The target is a WGR domain-containing protein from Desulfosarcina.

Target sequence: MTEIAAVKIKKPRQLSLFPEIICSAYLVATESPRSAFYRIWIEANAGLFMVCKESGGNDKVIDQRAWSFDSLEDARKLFDRKVKSKSNPDRKSPRKYTIVYNI

Starting nanobody, numbered sequentially along the chain: QVQLQESGGGLVAAGGSLRLSCAASGNFSIIILMGWYRQAPGKERELVASILVNGLTSYADSVKGRFTISRDNAKNTVYLAMASLKPEDTAVYYCAANDADDREVGLGGRGSFPYWGQGTQVTVSS

Here is the predicted structure of the unmutated complex.
């Protein structure tokens, strides 16, 4: 008689309709002809942490990205790295971002 | 394990519309990211659209303004509403998903999708 190993049943994760915003940063390029902006934040919901990013110009979102993590620590590391990279005054891009807020 | 089943493919005239569906079933806690890929004969598979569990979306430039991805989290189902179809949209369309066991997932095709459907053919005639 062949034994069949039991499949581990995963508990469904129940997400809230209202995620918690852990932190948020908004950056603008002061000398961009399109008034470029960069918004990044962390959402927390039922133990899931998402780093979410929007960017674009002329008040129009052109690009959206997100990254999912099981820990706030890893989400925070990515958040901080991206804010630092975008706000670096020595970056070679013609878009020089200034932090409007980082909370 | 996650199983994905596509439906809604077929033959449609240029300028027409079609709506694809893909339902996820099996053993998972949450499906974090769902997306649609397509592959035309002789071409590499390309990302068409993806959607996160929180509703954020990303689209390939070639389909922006014509295609809309949406999802129903209660049914674990993703949809692709395709409008203003062109002959170059002819391809096999594949549903893909990533559950919470993959710790690093990004929109726009960053990261990997461990689960794939069998594909559904979309043919747009001129």

All structures and binding changes described here were computed, and none was measured.

The first candidate, Leu107Lys in CDR3, was predicted to weaken binding. The leucine had packed against the target's Gln64, and with lysine the model found no reliable arrangement of the complex. A positive charge may be unwelcome beside the target's Arg65.

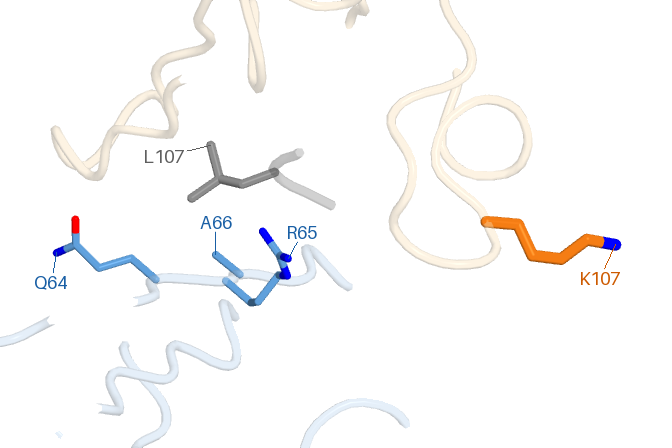
Leu107Lys overlaid on the earlier pose near target Gln64, Arg65 and Ala66, with the old side chain gray, the new one orange and the target's residues blue. In every panel, a dashed line is a polar contact in that particular model; some don't hold up in repeat predictions, and the text doesn't count them.

Asn27Glu, in CDR1, was inferior to the starting design by the score. The asparagine had hydrogen-bonded to the backbone of target Lys8 and Lys10, and the variant's placement was uncertain. Glutamate might seem suited to a lysine-rich loop, but it is longer and lacks the amide's hydrogen-bond donor.

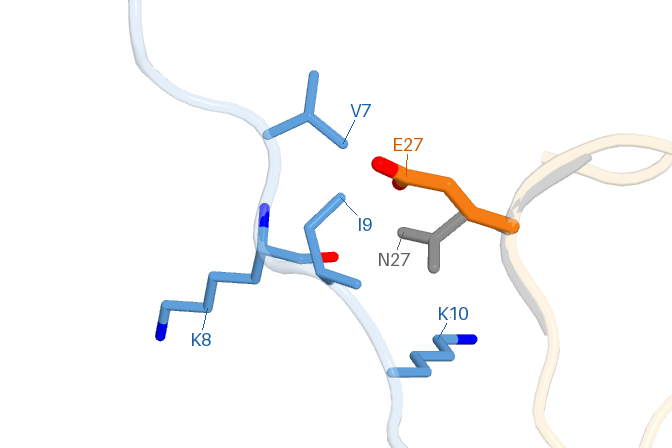
Asn27Glu overlaid on the earlier pose near target Lys8 and Lys10.

With Asn54Arg, in CDR2, predicted affinity fell sharply. The asparagine had hydrogen-bonded to target Glu43 and rested against Met50. Arginine could in principle pair with that glutamate, but no convincing complex emerged, perhaps because it was too long.

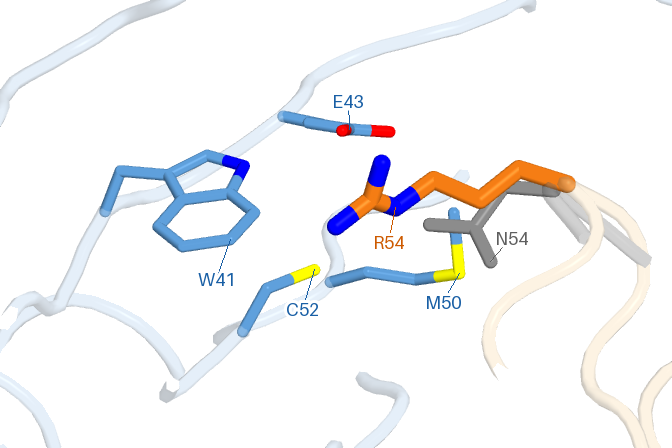
Asn54Arg overlaid on the earlier pose near target Glu43 and Met50.

Ser29Trp, in CDR1, was predicted to destabilize the complex. The serine's backbone had hydrogen-bonded to that of target Arg13. The variant could not be placed reliably, suggesting that a bulky ring disturbed this close approach.

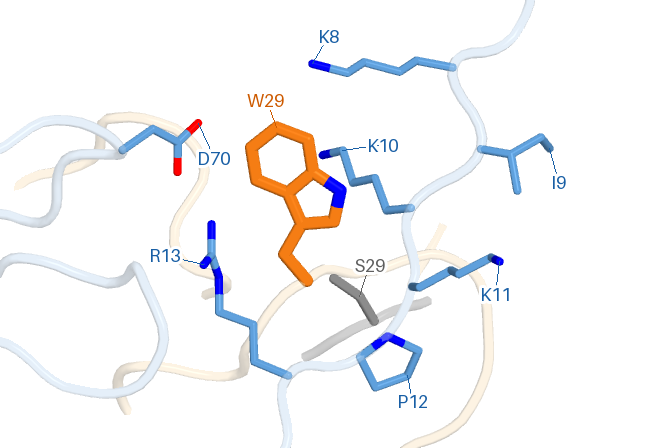
Ser29Trp beside the target loop from Lys8 to Arg13.

Thr57Ser, in CDR2, left predicted affinity essentially unchanged and was not kept. Both residues only grazed target Gln64, so threonine's methyl group apparently mattered little.

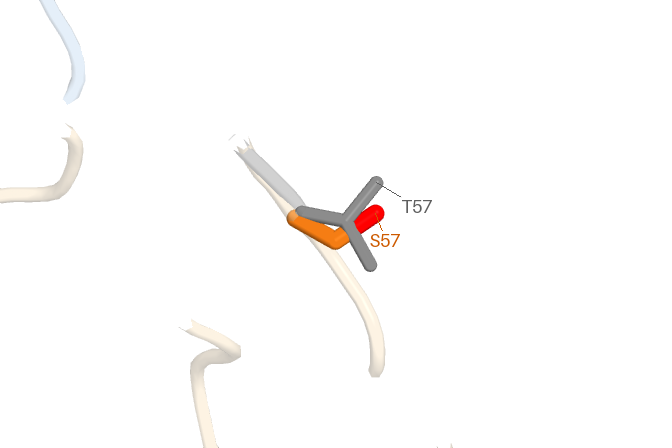
Thr57Ser with the old binder overlaid on the new pose, and no target residue close enough to draw.

Glu104Ala, in CDR3, was predicted to impair binding severely. The glutamate had held no consistent contact with the target, yet without it the binding geometry became uncertain. The starting contacts did not explain this.

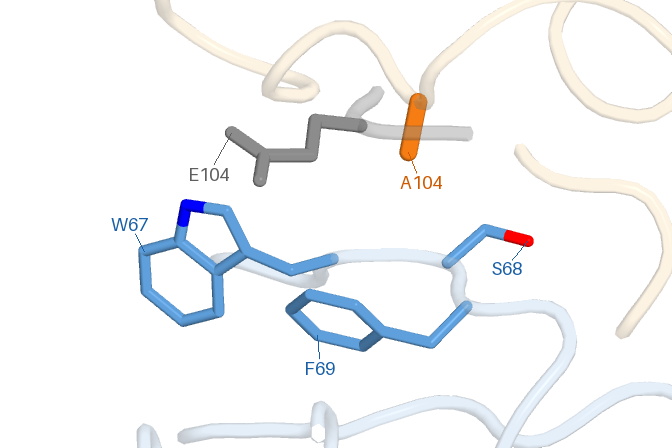
Glu104Ala overlaid on the earlier pose near target Trp67, Ser68 and Phe69.

Phe28Val+Ser58Gly, spanning CDR1 and CDR2, was far inferior by the score. The phenylalanine had brushed target Lys10 and Pro12, and the serine Gln64. Shrinking both left no dependable pose, and neither mutation could be blamed individually.

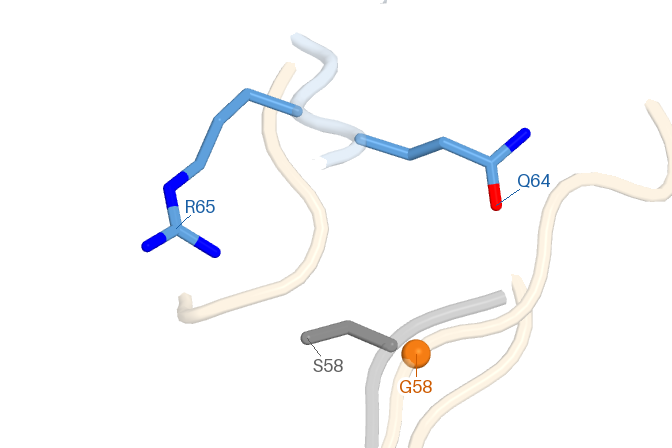
Ser58Gly overlaid on the earlier pose near target Gln64 and Arg65.

Leu52Met+Leu56Ala, both in CDR2, was predicted to destabilize the complex greatly. Leu52 had packed against target Ala66, while Leu56 lay loosely by Glu54 and Gln64. The variant had no trustworthy placement; a more flexible chain at 52, lost bulk at 56, or both might have been responsible.

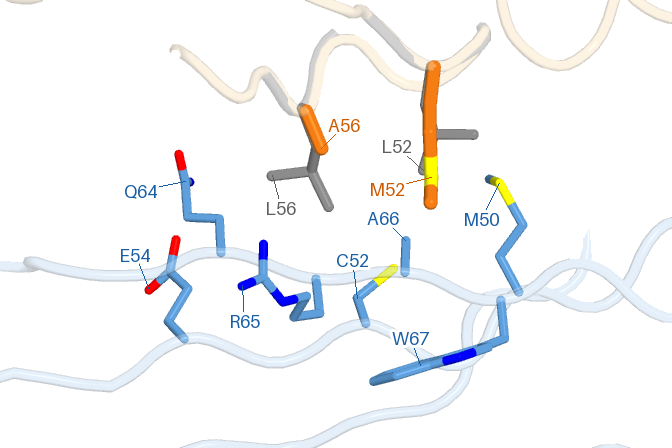
Leu52Met+Leu56Ala overlaid on the earlier pose near target Glu54, Gln64 and Ala66.

Ser29Asp+Asp101Asn, in CDR1 and CDR3, was predicted to strengthen binding and replaced the start as the running best. Asp29 kept the backbone hydrogen bond to target Arg13 and added a salt bridge to it. Residue 101, formerly just within reach of target Lys10, now hydrogen-bonded to Asp70, an acid that would tend to repel aspartate.

Elsewhere, binder Phe28 settled against target Pro12 and Asn54 against Glu43, while binder Ile30 lost its packing on Arg13 and Asp99 its salt bridge to Lys10. Either mutation could have supplied the gain.

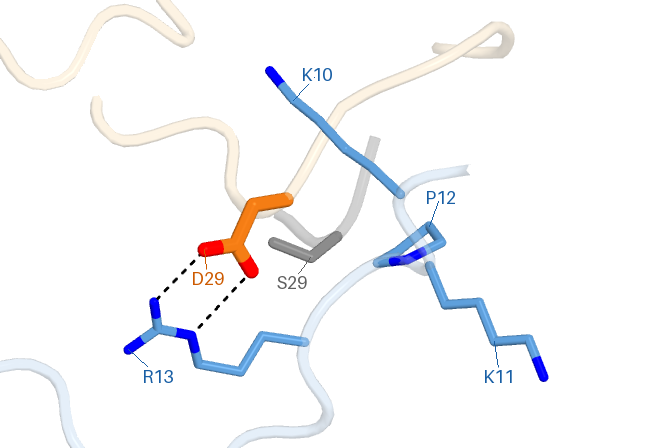
Ser29Asp beside target Lys10, Lys11, Pro12 and Arg13.

On this new background, Phe28Leu made predicted affinity fall steeply. The phenylalanine had lain against target Pro12, and leucine gave no credible pose. Aromatic rings stack well on proline, which may be why a smaller aliphatic side chain was a poor substitute.

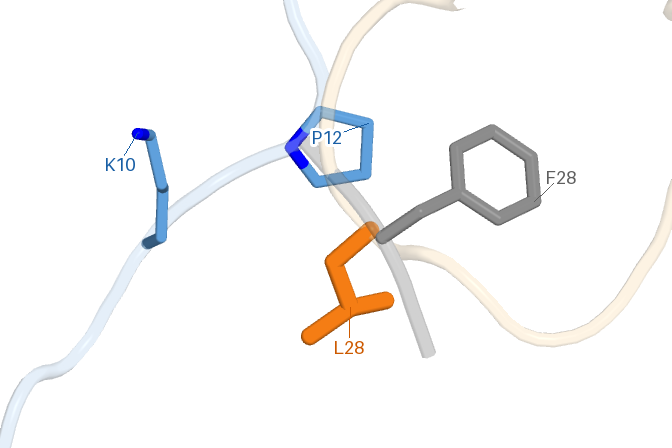
Phe28Leu beside target Lys10 and Pro12.

Leu56Trp+Asp102Thr, in CDR2 and CDR3, was about level by the score and was set aside. Leucine had packed on target Trp41, whereas tryptophan also reached Cys52, Glu54, Gln64, Arg65 and Ala66. Binder Ile32 gained packing on target Ser68, but residue 102 lost its backbone hydrogen bond there. Binder Leu52 also let go of target Ala66, and Asn54 of Glu43. The gains and losses seemed to cancel.

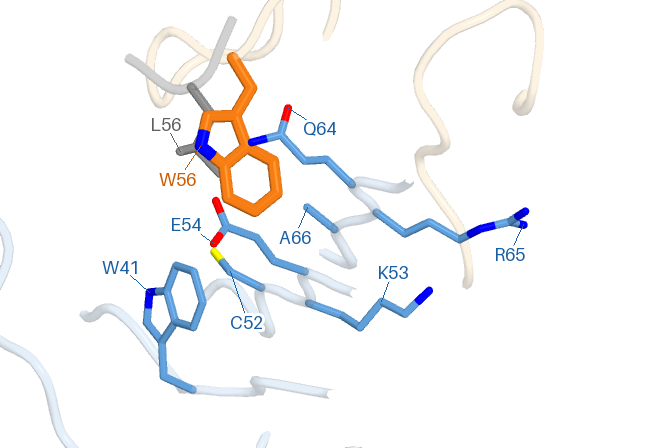
Leu56Trp beside target Trp41, Cys52, Glu54 and Gln64 through Ala66.

Asp29Gly+Arg110Pro was predicted to weaken binding drastically. Asp29 had gripped target Arg13, while Arg110, in CDR3, had formed a salt bridge with target Asp63 and packed against Arg65 despite their like charges. With both charged side chains gone, the complex was poorly defined, and this candidate could not separate their effects.

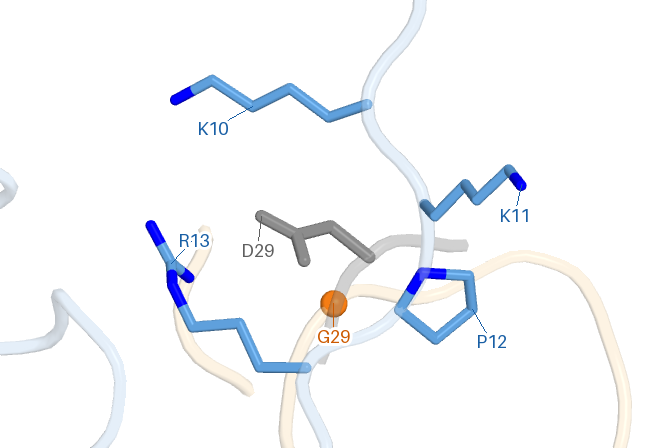
Asp29Gly beside the target loop from Lys10 to Arg13.

Val53Met, in CDR2, was predicted to impair binding. Valine had packed against target Met50, and methionine extended to Leu15 and Leu48 as well. The added contacts did not explain the loss, though ordering a flexible side chain may have carried a cost.

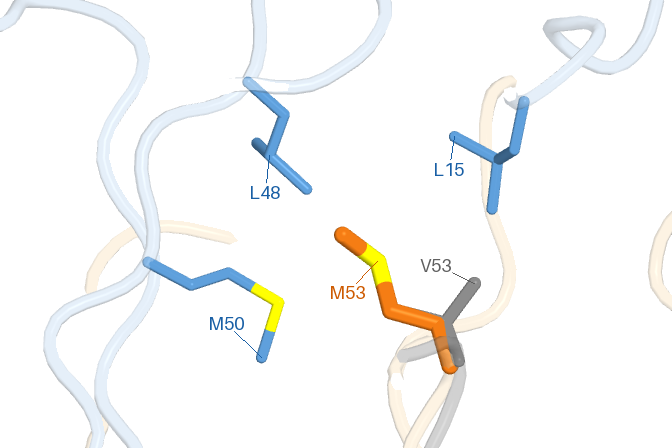
Val53Met beside target Leu15, Leu48 and Met50.

Asp29Gly alone was far inferior to the running best by the score. The aspartate had held target Arg13 through both backbone and side chain, and glycine left the pose in doubt even with binder Arg110 intact. Glycine cannot form the salt bridge and may also have loosened CDR1.

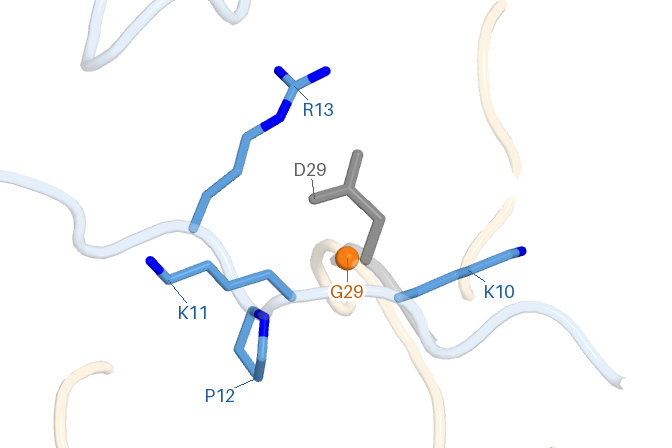
Asp29Gly near target Lys10, Lys11, Pro12 and Arg13.

With Ser58His, in CDR2, predicted affinity rose sharply, and this candidate became the running best. Histidine, like serine, only skimmed target Gln64, so local contacts did not explain the gain. A backbone hydrogen bond appeared between binder Arg103 and target Ser68, hinting at an indirect effect on how CDR3 sat.

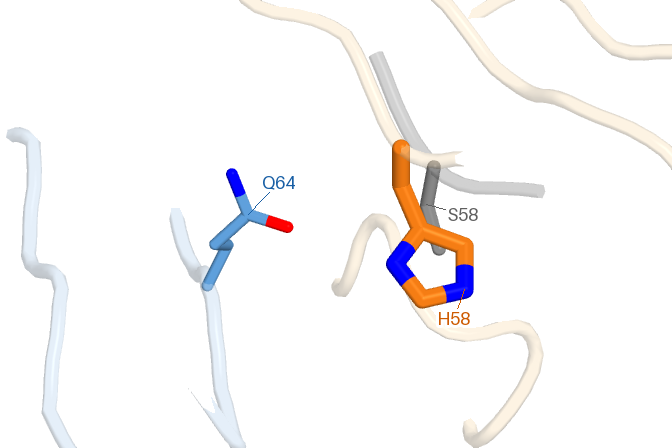
Ser58His beside target Gln64.

Gly108Thr, in CDR3, was predicted to stabilize the complex further and was carried forward. Glycine had made no lasting contact, whereas threonine packed against target Asp63. The binder's framework residue Asp61 also gained a salt bridge to target Lys60. A small, branched side chain may have both added surface and stiffened the loop.

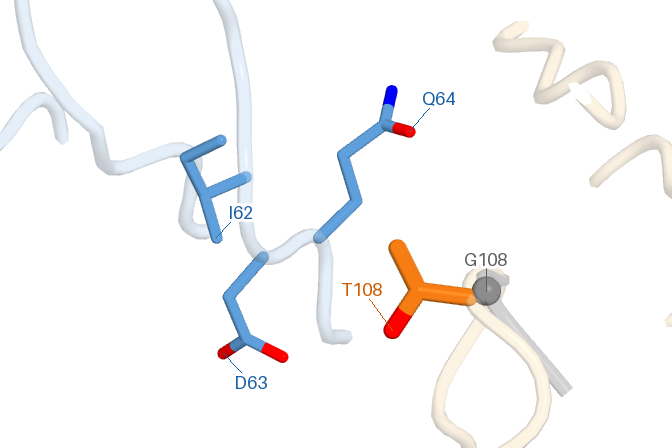
Gly108Thr beside target Ile62, Asp63 and Gln64.

Gly106Ile, also in CDR3, made no appreciable difference to predicted binding and was not adopted. Glycine had sat lightly by target Gln64 and Arg65. Isoleucine packed against Arg65, as binder Leu107 now did, and binder His58 hydrogen-bonded to Gln64. Why these additions brought no benefit was unclear.

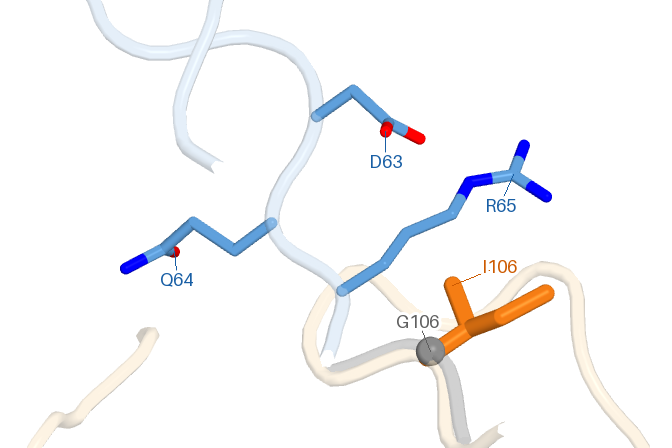
Gly106Ile beside target Asp63, Gln64 and Arg65.

Asp29Gly, tried again with His58 and Thr108 in place, was predicted to weaken binding. Residue 29 lost its salt bridge, packing and backbone hydrogen bond with target Arg13. Although binder Leu52 gained packing on target Met50, binder Asn27 lost its hold on Lys8 and Lys10. Residue 29 thus seemed to help anchor its CDR1 neighbor too.

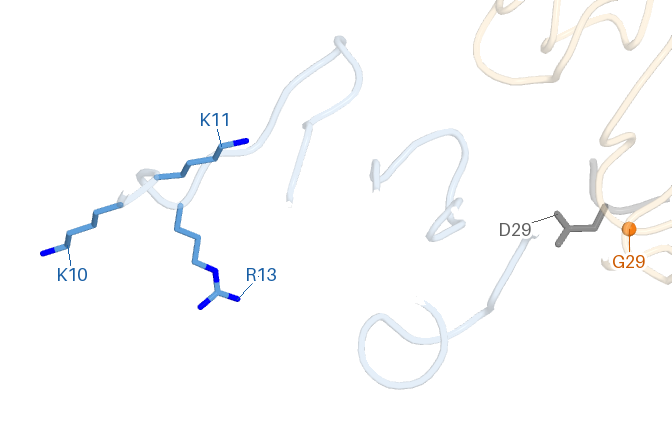
Asp29Gly beside target Lys10, Lys11 and Arg13.

The best design overall carried Ser29Asp+Ser58His+Asp101Asn+Gly108Thr. It was far superior to the start by the score, and its interface was modelled with confidence.

Final sequence: QVQLQESGGGLVAAGGSLRLSCAASGNFDIIILMGWYRQAPGKERELVASILVNGLTHYADSVKGRFTISRDNAKNTVYLAMASLKPEDTAVYYCAANDANDREVGLTGRGSFPYWGQGTQVTVSS

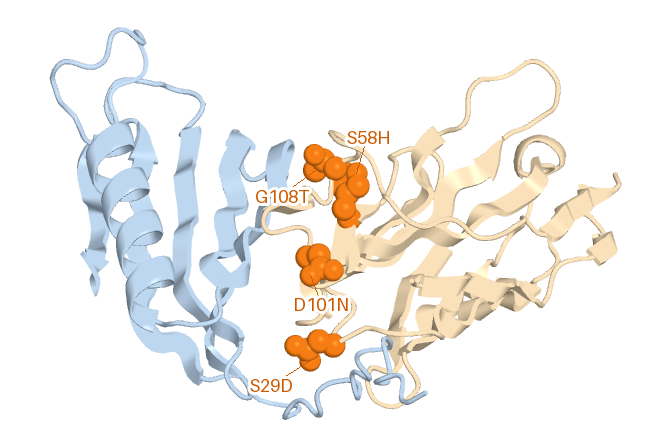
The final complex, with the target pale blue, the binder pale orange and the side chains that differ from the start as orange spheres.

Against the target's basic loop, the predictions favor a CDR1 with an amide at 27 for the backbone of Lys8 and Lys10, an aromatic ring at 28 for Pro12, and aspartate at 29 for Arg13. Against the target's strands, they favor modest hydrophobic side chains: binder Ile32 on Leu48, Leu52 on Ala66, Val53 on Met50 and Leu56 on Trp41. A short polar residue at 54 suits target Glu43, and histidine is preferred at 58.

In the final model, CDR3 ran alongside a target strand, with binder Arg103, Val105 and Leu107 making backbone hydrogen bonds to Ser68, Ala66 and Gln64. Here the predictions favor keeping leucine at 107, threonine at 108 and Arg110 opposite target Asp63. They also favor glutamate at 104, which in this model formed a salt bridge with target Arg65 and a hydrogen bond with Trp67.

They argue against glycine or tryptophan at 29, smaller side chains at 28 and 104, and long charged replacements at 27, 54 and 107. Extra bulk at 53 or 106 added contacts without improving predicted binding.